Designing an antibody Fv against a (2Fe-2S)-binding protein

The target is a (2Fe-2S)-binding protein from Pseudomonadota: MTKRTIVLMALAEVPVDRGRQCKVEGLDLALFRIGDAAYAIADSCPHQGASLANGKLQGALVSCPAHGLKFDVRTGCSSVSAELRTGNYPVRVIDGQIVLDIEEPQPQGVKEC

The starting Fv, with heavy (H:) and light (L:) chains each numbered sequentially: VH: EVQLVQSGAEVKKPGSSVKVSCKASGGTFSNSYISWVRQAPGQGLEWMGGINVDFGTTNYAQKFQGRVTITADESTSTAYMELSSLRSEDTAVYYCAREDFDLDVPTVSWGQGTLVTVSS VL: NFMLTQPHSVSESPGKTVTISCTRSSGSGKLLFYYWYQQRPGSAPTTVIYRDSQRPSGVPDRFSGSIDSSSNSASLTISGLKTEDEADYYCQSLPLDSTEYVFGGGTKLTVL

The predicted pose of the binder on its target:
Amino acid sequence: MTKRTIVLMALAEVPVDRGRQCKVEGLDLALFRIGDAAYAIADSCPHQGASLANGKLQGALVSCPAHGLKFDVRTGCSSVSAELRTGNYPVRVIDGQIVLDIEEPQPQGVKEC
Amino acid sequence: EVQLVQSGAEVKKPGSSVKVSCKASGGTFSNSYISWVRQAPGQGLEWMGGINVDFGTTNYAQKFQGRVTITADESTSTAYMELSSLRSEDTAVYYCAREDFDLDVPTVSWGQGTLVTVSS
Amino acid sequence: NFMLTQPHSVSESPGKTVTISCTRSSGSGKLLFYYWYQQRPGSAPTTVIYRDSQRPSGVPDRFSGSIDSSSNSASLTISGLKTEDEADYYCQSLPLDSTEYVFGGGTKLTVL
Repeated sequence: MTKRTIVLMALAEVPVDRGRQCKVEGLDLALFRIGDAAYAIADSCPHQGASLANGKLQGALVSCPAHGLKFDVRTGCSSVSAELRTGNYPVRVIDGQIVLDIEEPQPQGVKEC
Repeated sequence: EVQLVQSGAEVKKPGSSVKVSCKASGGTFSNSYISWVRQAPGQGLEWMGGINVDFGTTNYAQKFQGRVTITADESTSTAYMELSSLRSEDTAVYYCAREDFDLDVPTVSWGQGTLVTVSS
Repeated sequence: NFMLTQPHSVSESPGKTVTISCTRSSGSGKLLFYYWYQQRPGSAPTTVIYRDSQRPSGVPDRFSGSIDSSSNSASLTISGLKTEDEADYYCQSLPLDSTEYVFGGGTKLTVL
């Protein structure tokens, strides 16, 4: 497996009291900033599909703007149910830029069939 | 303090439509969810649908799908519910209810209700 | 069709405690959270419990809400009953597998 690093955006582009949408590689991400750290979860609320990036961030919890479901942006987990979650995408901050590592299949004959 | 003021009572004939308004004051109208709930005489509360004002996204109860339209006008802080093809069983008090996501005091605010009477 | 079952009526004396249940009566999906509304005759509903257990401003602390996630149920408890608590009480919830809010059938509380 070969890793590929994608630069998403500068940390400074992410608001402190809500998130910011980022579309990359077929993913719809919601990016959040807490201090100097960044977090990424799937942007679509698992209940109704509303954008979590537009929700209000308080501490580590974002409130979905549709029905107010709260999710921990560090994990994607809901405060109301262990089974209710959004996707979680670990990101890093390198030189003020939020980066995401994506694993790609290494070229091998059998995988190309 | 959030207040919801609805339009006045209406008498309608079967087959017609009614449009009820709900004017909001207080809070942040754009960051709210507005539901429409009806109550037939002597009956319980029945959710009809709602709208996320910021996104304009609507959800309707399947019972009313195709007959109800919910809209919101941010410039006037007013939500609307239109129910078409009225029948006598649509006689009810219609309420709007608002959940404002930016308030420090979490609650659902209710309008005073609008009586709609459907009779020939 | 109702997904939430409440007792049709409950009664209790002033100063006592009453608990009103709200249980999913059909389907097996999780319910996300519960609201409780009080409605006096001829009046609009008012919110007494927001999202499981929070009391809106002005609601006395003798009103409390609780949930039991394992049984898909919620309860409204009113302690120190007063005659002004006589009203209809409705629960409302949002199922995980639906975009439709659901009301319970309502409970008439009589304070004798």

Every structure and binding effect here is a computer model's prediction, presumably reasonable but never measured.

Does the L:L32Y variant bind more tightly than the starting design, where this CDR-L1 leucine rests against target H47 and L69? No, predicted binding is weaker, and the starting design remains the parent. The model cannot place the variant reliably on the target. Tyrosine's longer, rigid side chain may not fit the space that leucine occupies.

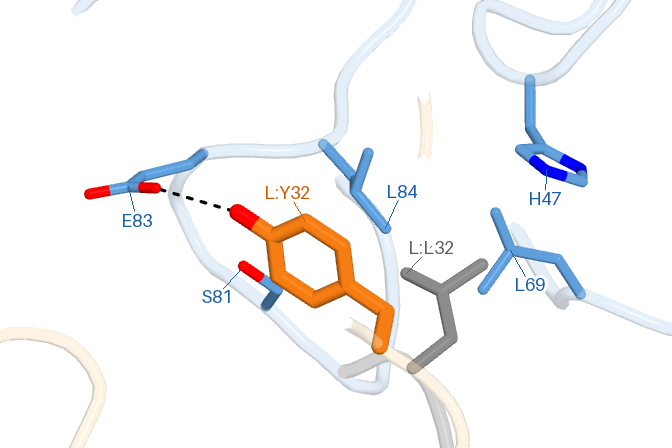
L:L32Y, with the old side chain gray, the new one orange, and target H47, L69, S81, E83 and L84 blue. In every panel, a dashed line is a polar contact in that particular model; the text goes by what most predictions agree on, which may be fewer bonds.

What would you expect from L:P95L, which replaces a CDR-L3 proline whose backbone hydrogen-bonds to target H47? Expect weaker binding. No dependable pose emerges. Proline restricts the backbone, so it plausibly holds the loop in the shape that presents this bond.

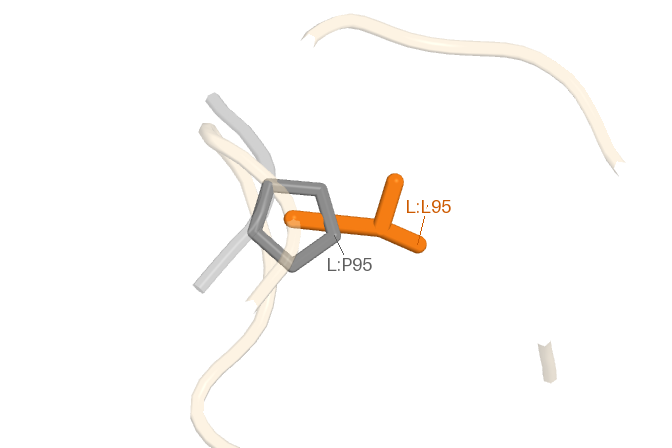
The site of L:P95L, with no target residue near enough to be drawn.

Does L:L32W, which puts tryptophan in place of the leucine beside target H47 and L69, push affinity up or down? Down, the model predicts. The variant's position on the target is uncertain. As with tyrosine, the likely problem is an aromatic ring too bulky for the site.

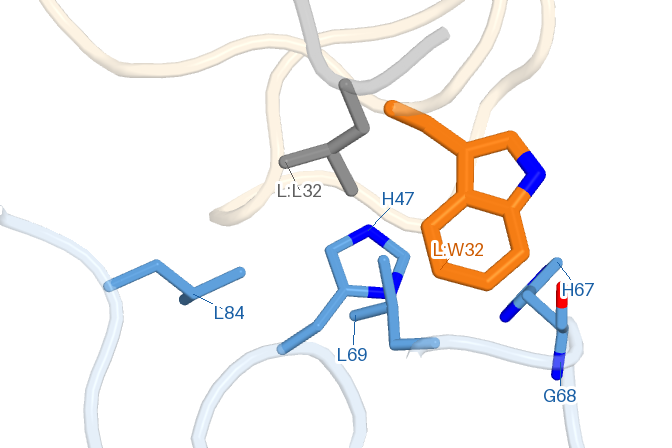
L:L32W with target H47, H67, G68, L69 and L84.

In CDR-H3, H:D102 only grazes target K56, and H:L103 has no lasting contact. Is H:D102E+H:L103I a good or a bad idea for binding? A good idea: predicted affinity rises, and this variant becomes the parent. Neither new residue holds a consistent contact, but in CDR-H2, H:F55 now meets target G55, H:T57 meets target A66, and H:N59 meets target H67. The pair may act indirectly by adjusting how the heavy chain sits, and neither replacement can be credited alone.

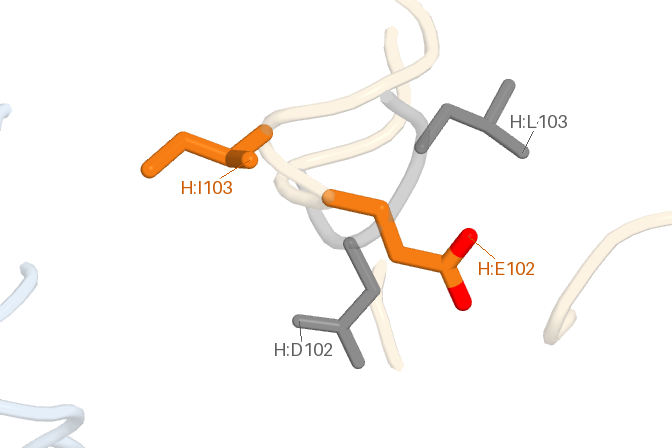
The sites of H:D102E+H:L103I, with no target residue near enough to be drawn.

In the new parent, L:L32 lies against target H47 and L84, and its backbone hydrogen-bonds to target S81. Does the L:L32S variant bind more tightly? No, predicted binding is far weaker, and the model finds no convincing arrangement. Small, polar serine probably leaves a hydrophobic patch uncovered. Taken with tyrosine and tryptophan, this suggests a site suited to a medium-sized nonpolar side chain.

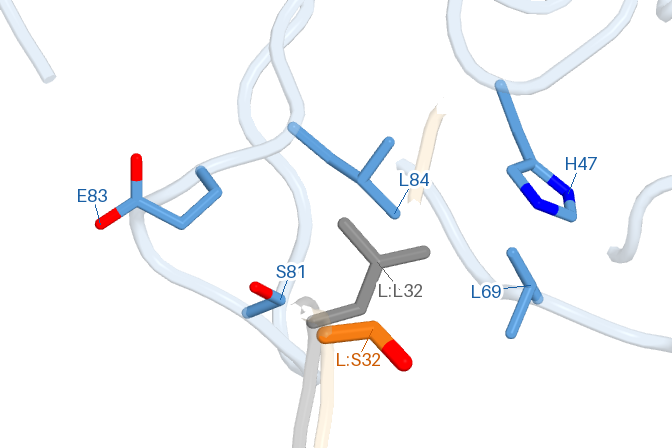
L:L32S with target H47, L69, S81, E83 and L84.

What would you expect from L:L96F, at a CDR-L3 leucine whose backbone hydrogen-bonds to target Q48? Expect weaker binding. The phenylalanine reaches target E83 and L84, and the Fv shifts. H:E102 now touches target K56, and L:R51 bonds to the backbone of target H67 and G68. However, H:F55 leaves target G55, H:T57 leaves target A66, and H:N59 loses a hydrogen bond to target H67. The ring seems to win its contacts at the expense of CDR-H2.

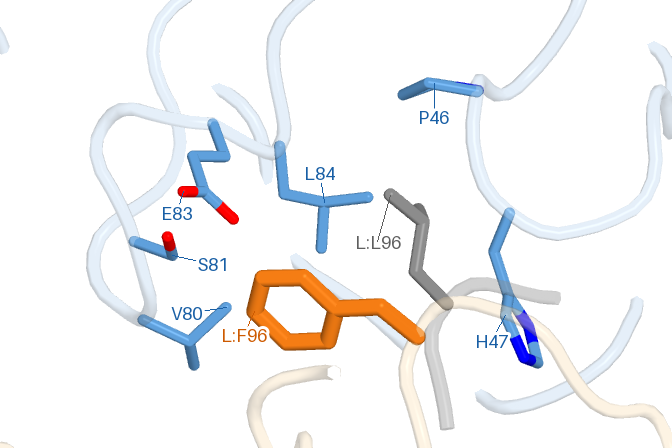
L:L96F with target P46, H47, V80, S81, E83 and L84.

L:L94, also in CDR-L3, sits against target H47 and H67. Does L:L94S push affinity up or down? Sharply down, in the prediction, with no trustworthy pose to inspect. Leucine offers a broad nonpolar surface to the histidine rings, and serine is probably too short and polar to stand in for it.

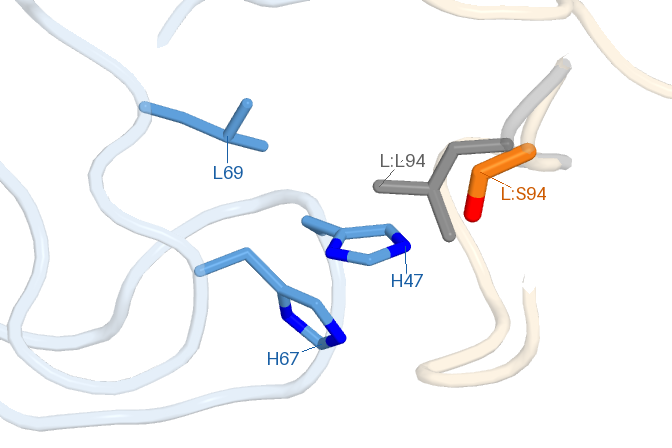
L:L94S with target H47, H67 and L69.

H:F101 in CDR-H3 leans on target H67 and G68, and its backbone hydrogen-bonds to target K70. Is H:F101L a good or a bad idea? A good idea: modelled affinity rises, and the replacement is carried forward. Leucine keeps the contacts with target G68 and K70 but gives up H67. Elsewhere, H:E102 gains a hydrogen bond to target Q58, while H:F55 parts from target N54. The smaller side chain may let the loop settle more comfortably.

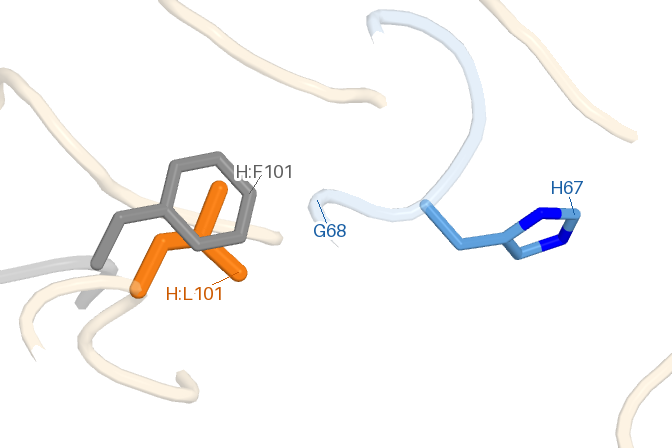
H:F101L with target H67 and G68.

H:N52 in CDR-H2 hydrogen-bonds to the backbone of target P65. Does the H:N52D variant bind more tightly than the parent? No, computed binding is far weaker, and the complex has no well-defined arrangement. Aspartate resembles asparagine in shape but cannot donate a hydrogen bond to a carbonyl oxygen. Placing its negative charge beside that oxygen is probably costly.

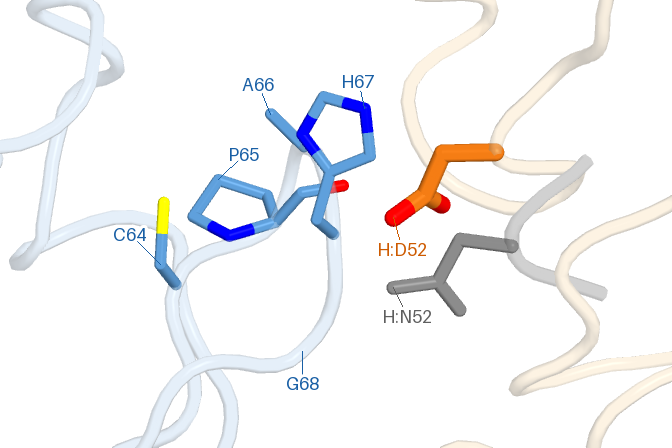
H:N52D with target C64, P65, A66, H67 and G68.

What would you expect from L:T99P, where the CDR-L3 threonine touches target Q48 and H67 and bonds to H67 through its own backbone? Expect stronger binding, which makes this variant the parent. Proline keeps the Q48 contact and the backbone bond, though it no longer lies against H67. No new contact explains the gain, but proline may stiffen the loop in its bound shape.

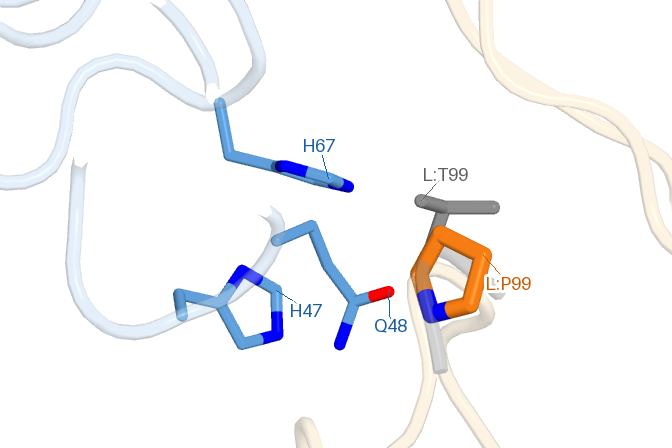
L:T99P with target H47, Q48 and H67.

With L:P99 in place, H:N52 still bonds to the backbone of target P65. Does H:N52D push this parent's affinity up or down? Down, by the prediction, though less steeply than before. The aspartate only brushes target C64, P65, A66 and G68, and H:F55 loses touch with target K56. This again suggests that a negative charge is poorly suited to this stretch of backbone.

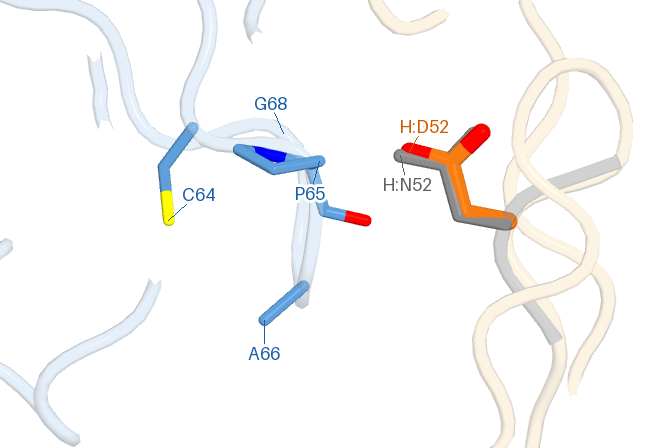
H:N52D with target C64, P65, A66 and G68.

H:D100 in CDR-H3 makes no persistent contact, and L:D97 in CDR-L3 just skims target Q48. Is H:D100S+L:D97S a good or a bad idea? Neither, really: predicted binding holds steady, and the parent is kept. H:S100 likewise finds no regular partner, and L:S97 still only skims Q48. H:I103 picks up contacts with target Q58 and L61, without evident benefit. Judged as a pair, these negative charges seem dispensable.

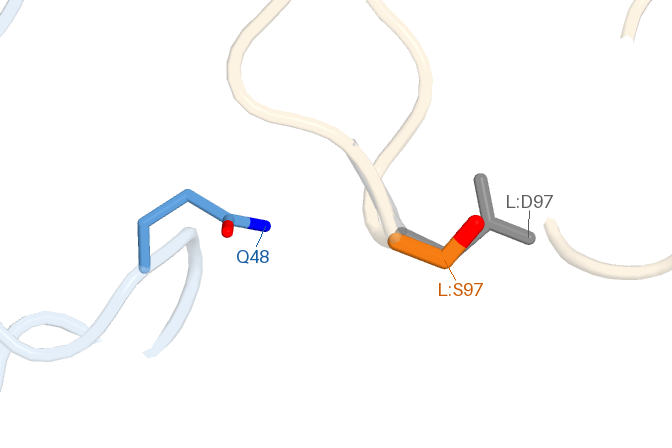
L:D97S with target Q48.

Does the L:D52N variant, which neutralizes a CDR-L2 aspartate with no stable target contact, bind more tightly than the parent? No, modelled binding is essentially unchanged, and the replacement is not kept. The asparagine makes glancing contact with target V80, and H:I103 reaches target L61. This position probably lies too near the edge of the interface for its charge to matter much.

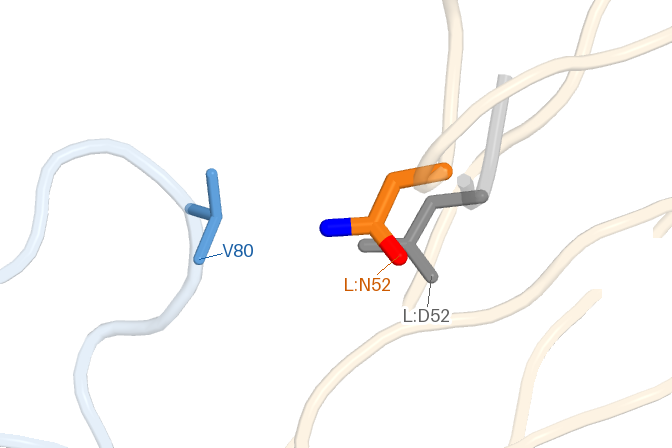
L:D52N with target V80.

H:N31 in CDR-H1 hydrogen-bonds to target K56, and L:L31 in CDR-L1 hardly reaches target E83. What would you expect from H:N31W+L:L31T? Expect much weaker binding. Tryptophan lies against K56 without the hydrogen bond, threonine has no lasting contact, and H:N59 loses its bond to the backbone of target A66. The large ring may disturb the heavy chain's seating, or threonine may unsettle the loop carrying L:L32. This variant cannot separate the two effects.

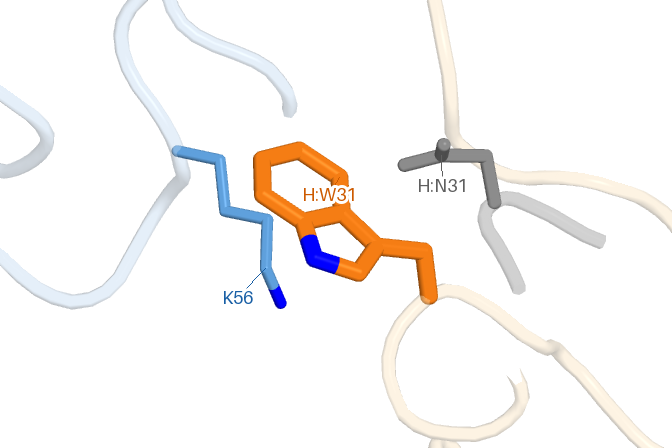
H:N31W with target K56.

Does H:N31S, which shortens the same asparagine that bonds to target K56, push affinity up or down? Neither direction, it seems from the prediction, and the parent stays. Serine makes no regular contact with the target, so the bond appears to contribute little. Its loss alone is therefore unlikely to explain the previous variant's large drop.

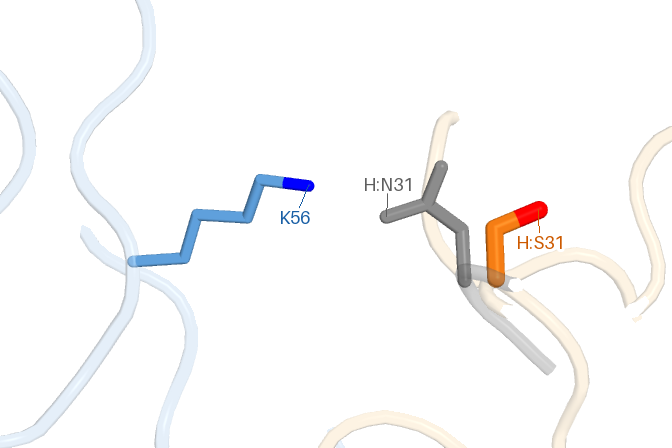
H:N31S with target K56.

Is H:N52L, which trades the asparagine bonded to the backbone of target P65 for a nonpolar residue, a good or a bad idea? Neither, really: computed binding holds steady, and the parent keeps asparagine. Leucine nestles against target P65, H67 and G68. Meanwhile, H:N31 loses its bond to target K56, and H:T57 and H:L101 no longer press on target P65 and G68, respectively. The new packing seems to offset the losses, which suggests that aspartate's trouble lies more in its charge than in the missing bond alone.

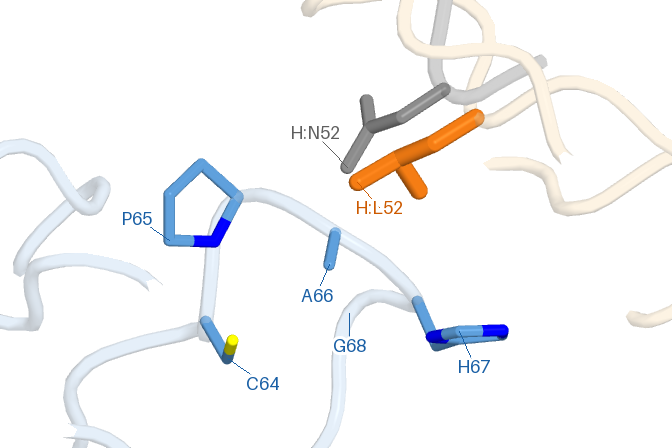
H:N52L with target C64, P65, A66, H67 and G68.

Does the H:N52I variant, with isoleucine replacing that same partner of target P65, bind more tightly than the parent? No, predicted binding is weaker. Isoleucine touches target P65, A66 and H67, and these contacts alone do not explain why it fares worse than leucine. Because it branches next to the backbone, it may fit too awkwardly to repay the lost hydrogen bond.

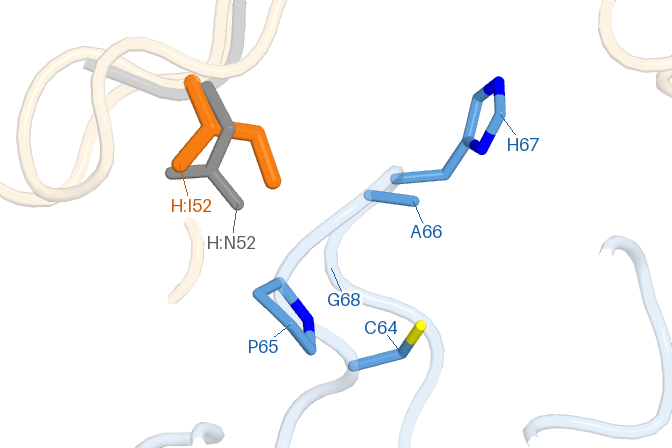
H:N52I with target C64, P65, A66, H67 and G68.

The best design overall carries H:F101L+H:D102E+H:L103I+L:T99P. Its interface is modelled with confidence, and it is predicted to bind far better than the starting Fv.

Its sequence is: VH: EVQLVQSGAEVKKPGSSVKVSCKASGGTFSNSYISWVRQAPGQGLEWMGGINVDFGTTNYAQKFQGRVTITADESTSTAYMELSSLRSEDTAVYYCAREDLEIDVPTVSWGQGTLVTVSS VL: NFMLTQPHSVSESPGKTVTISCTRSSGSGKLLFYYWYQQRPGSAPTTVIYRDSQRPSGVPDRFSGSIDSSSNSASLTISGLKTEDEADYYCQSLPLDSPEYVFGGGTKLTVL

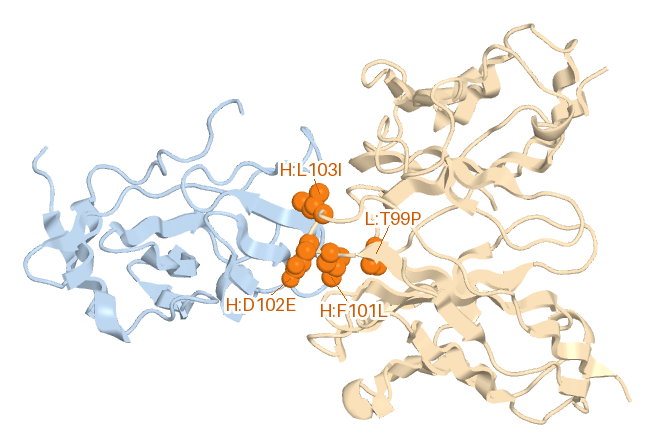
The whole final complex, with the target pale blue, the binder pale orange, and side chains that differ from the start as orange spheres.

The predictions favor a binder that grips the target loops around H47 and Q48 and from P65 to H67. On the light chain, they favor leucine at L:32, against target H47, S81 and L84, and at L:94, against target H47, H67 and L69. They also favor prolines at L:95 and L:99, which probably steady CDR-L3 as its backbone bonds to target H47, Q48 and H67.

On the heavy chain, H:F55, H:T57 and H:N59 cover target G55, K56 and P65 to H67, though no replacement tests them directly. H:52 accepts either asparagine, for a hydrogen bond, or leucine, for nonpolar contact. Leucine is favored over phenylalanine at H:101, beside target G68. H:E102 and H:I103 are favored as a pair, and in the final model the glutamate forms a salt bridge with target K56.

The predictions tolerate H:N31S, L:D52N and H:D100S+L:D97S without rewarding them. They argue against serine at L:32 or L:94, bulky aromatic rings at L:32 or L:96, leucine at L:95, aspartate or isoleucine at H:52, and the combination H:N31W+L:L31T. On this surface, they favor well-fitting, medium-sized side chains over added bulk.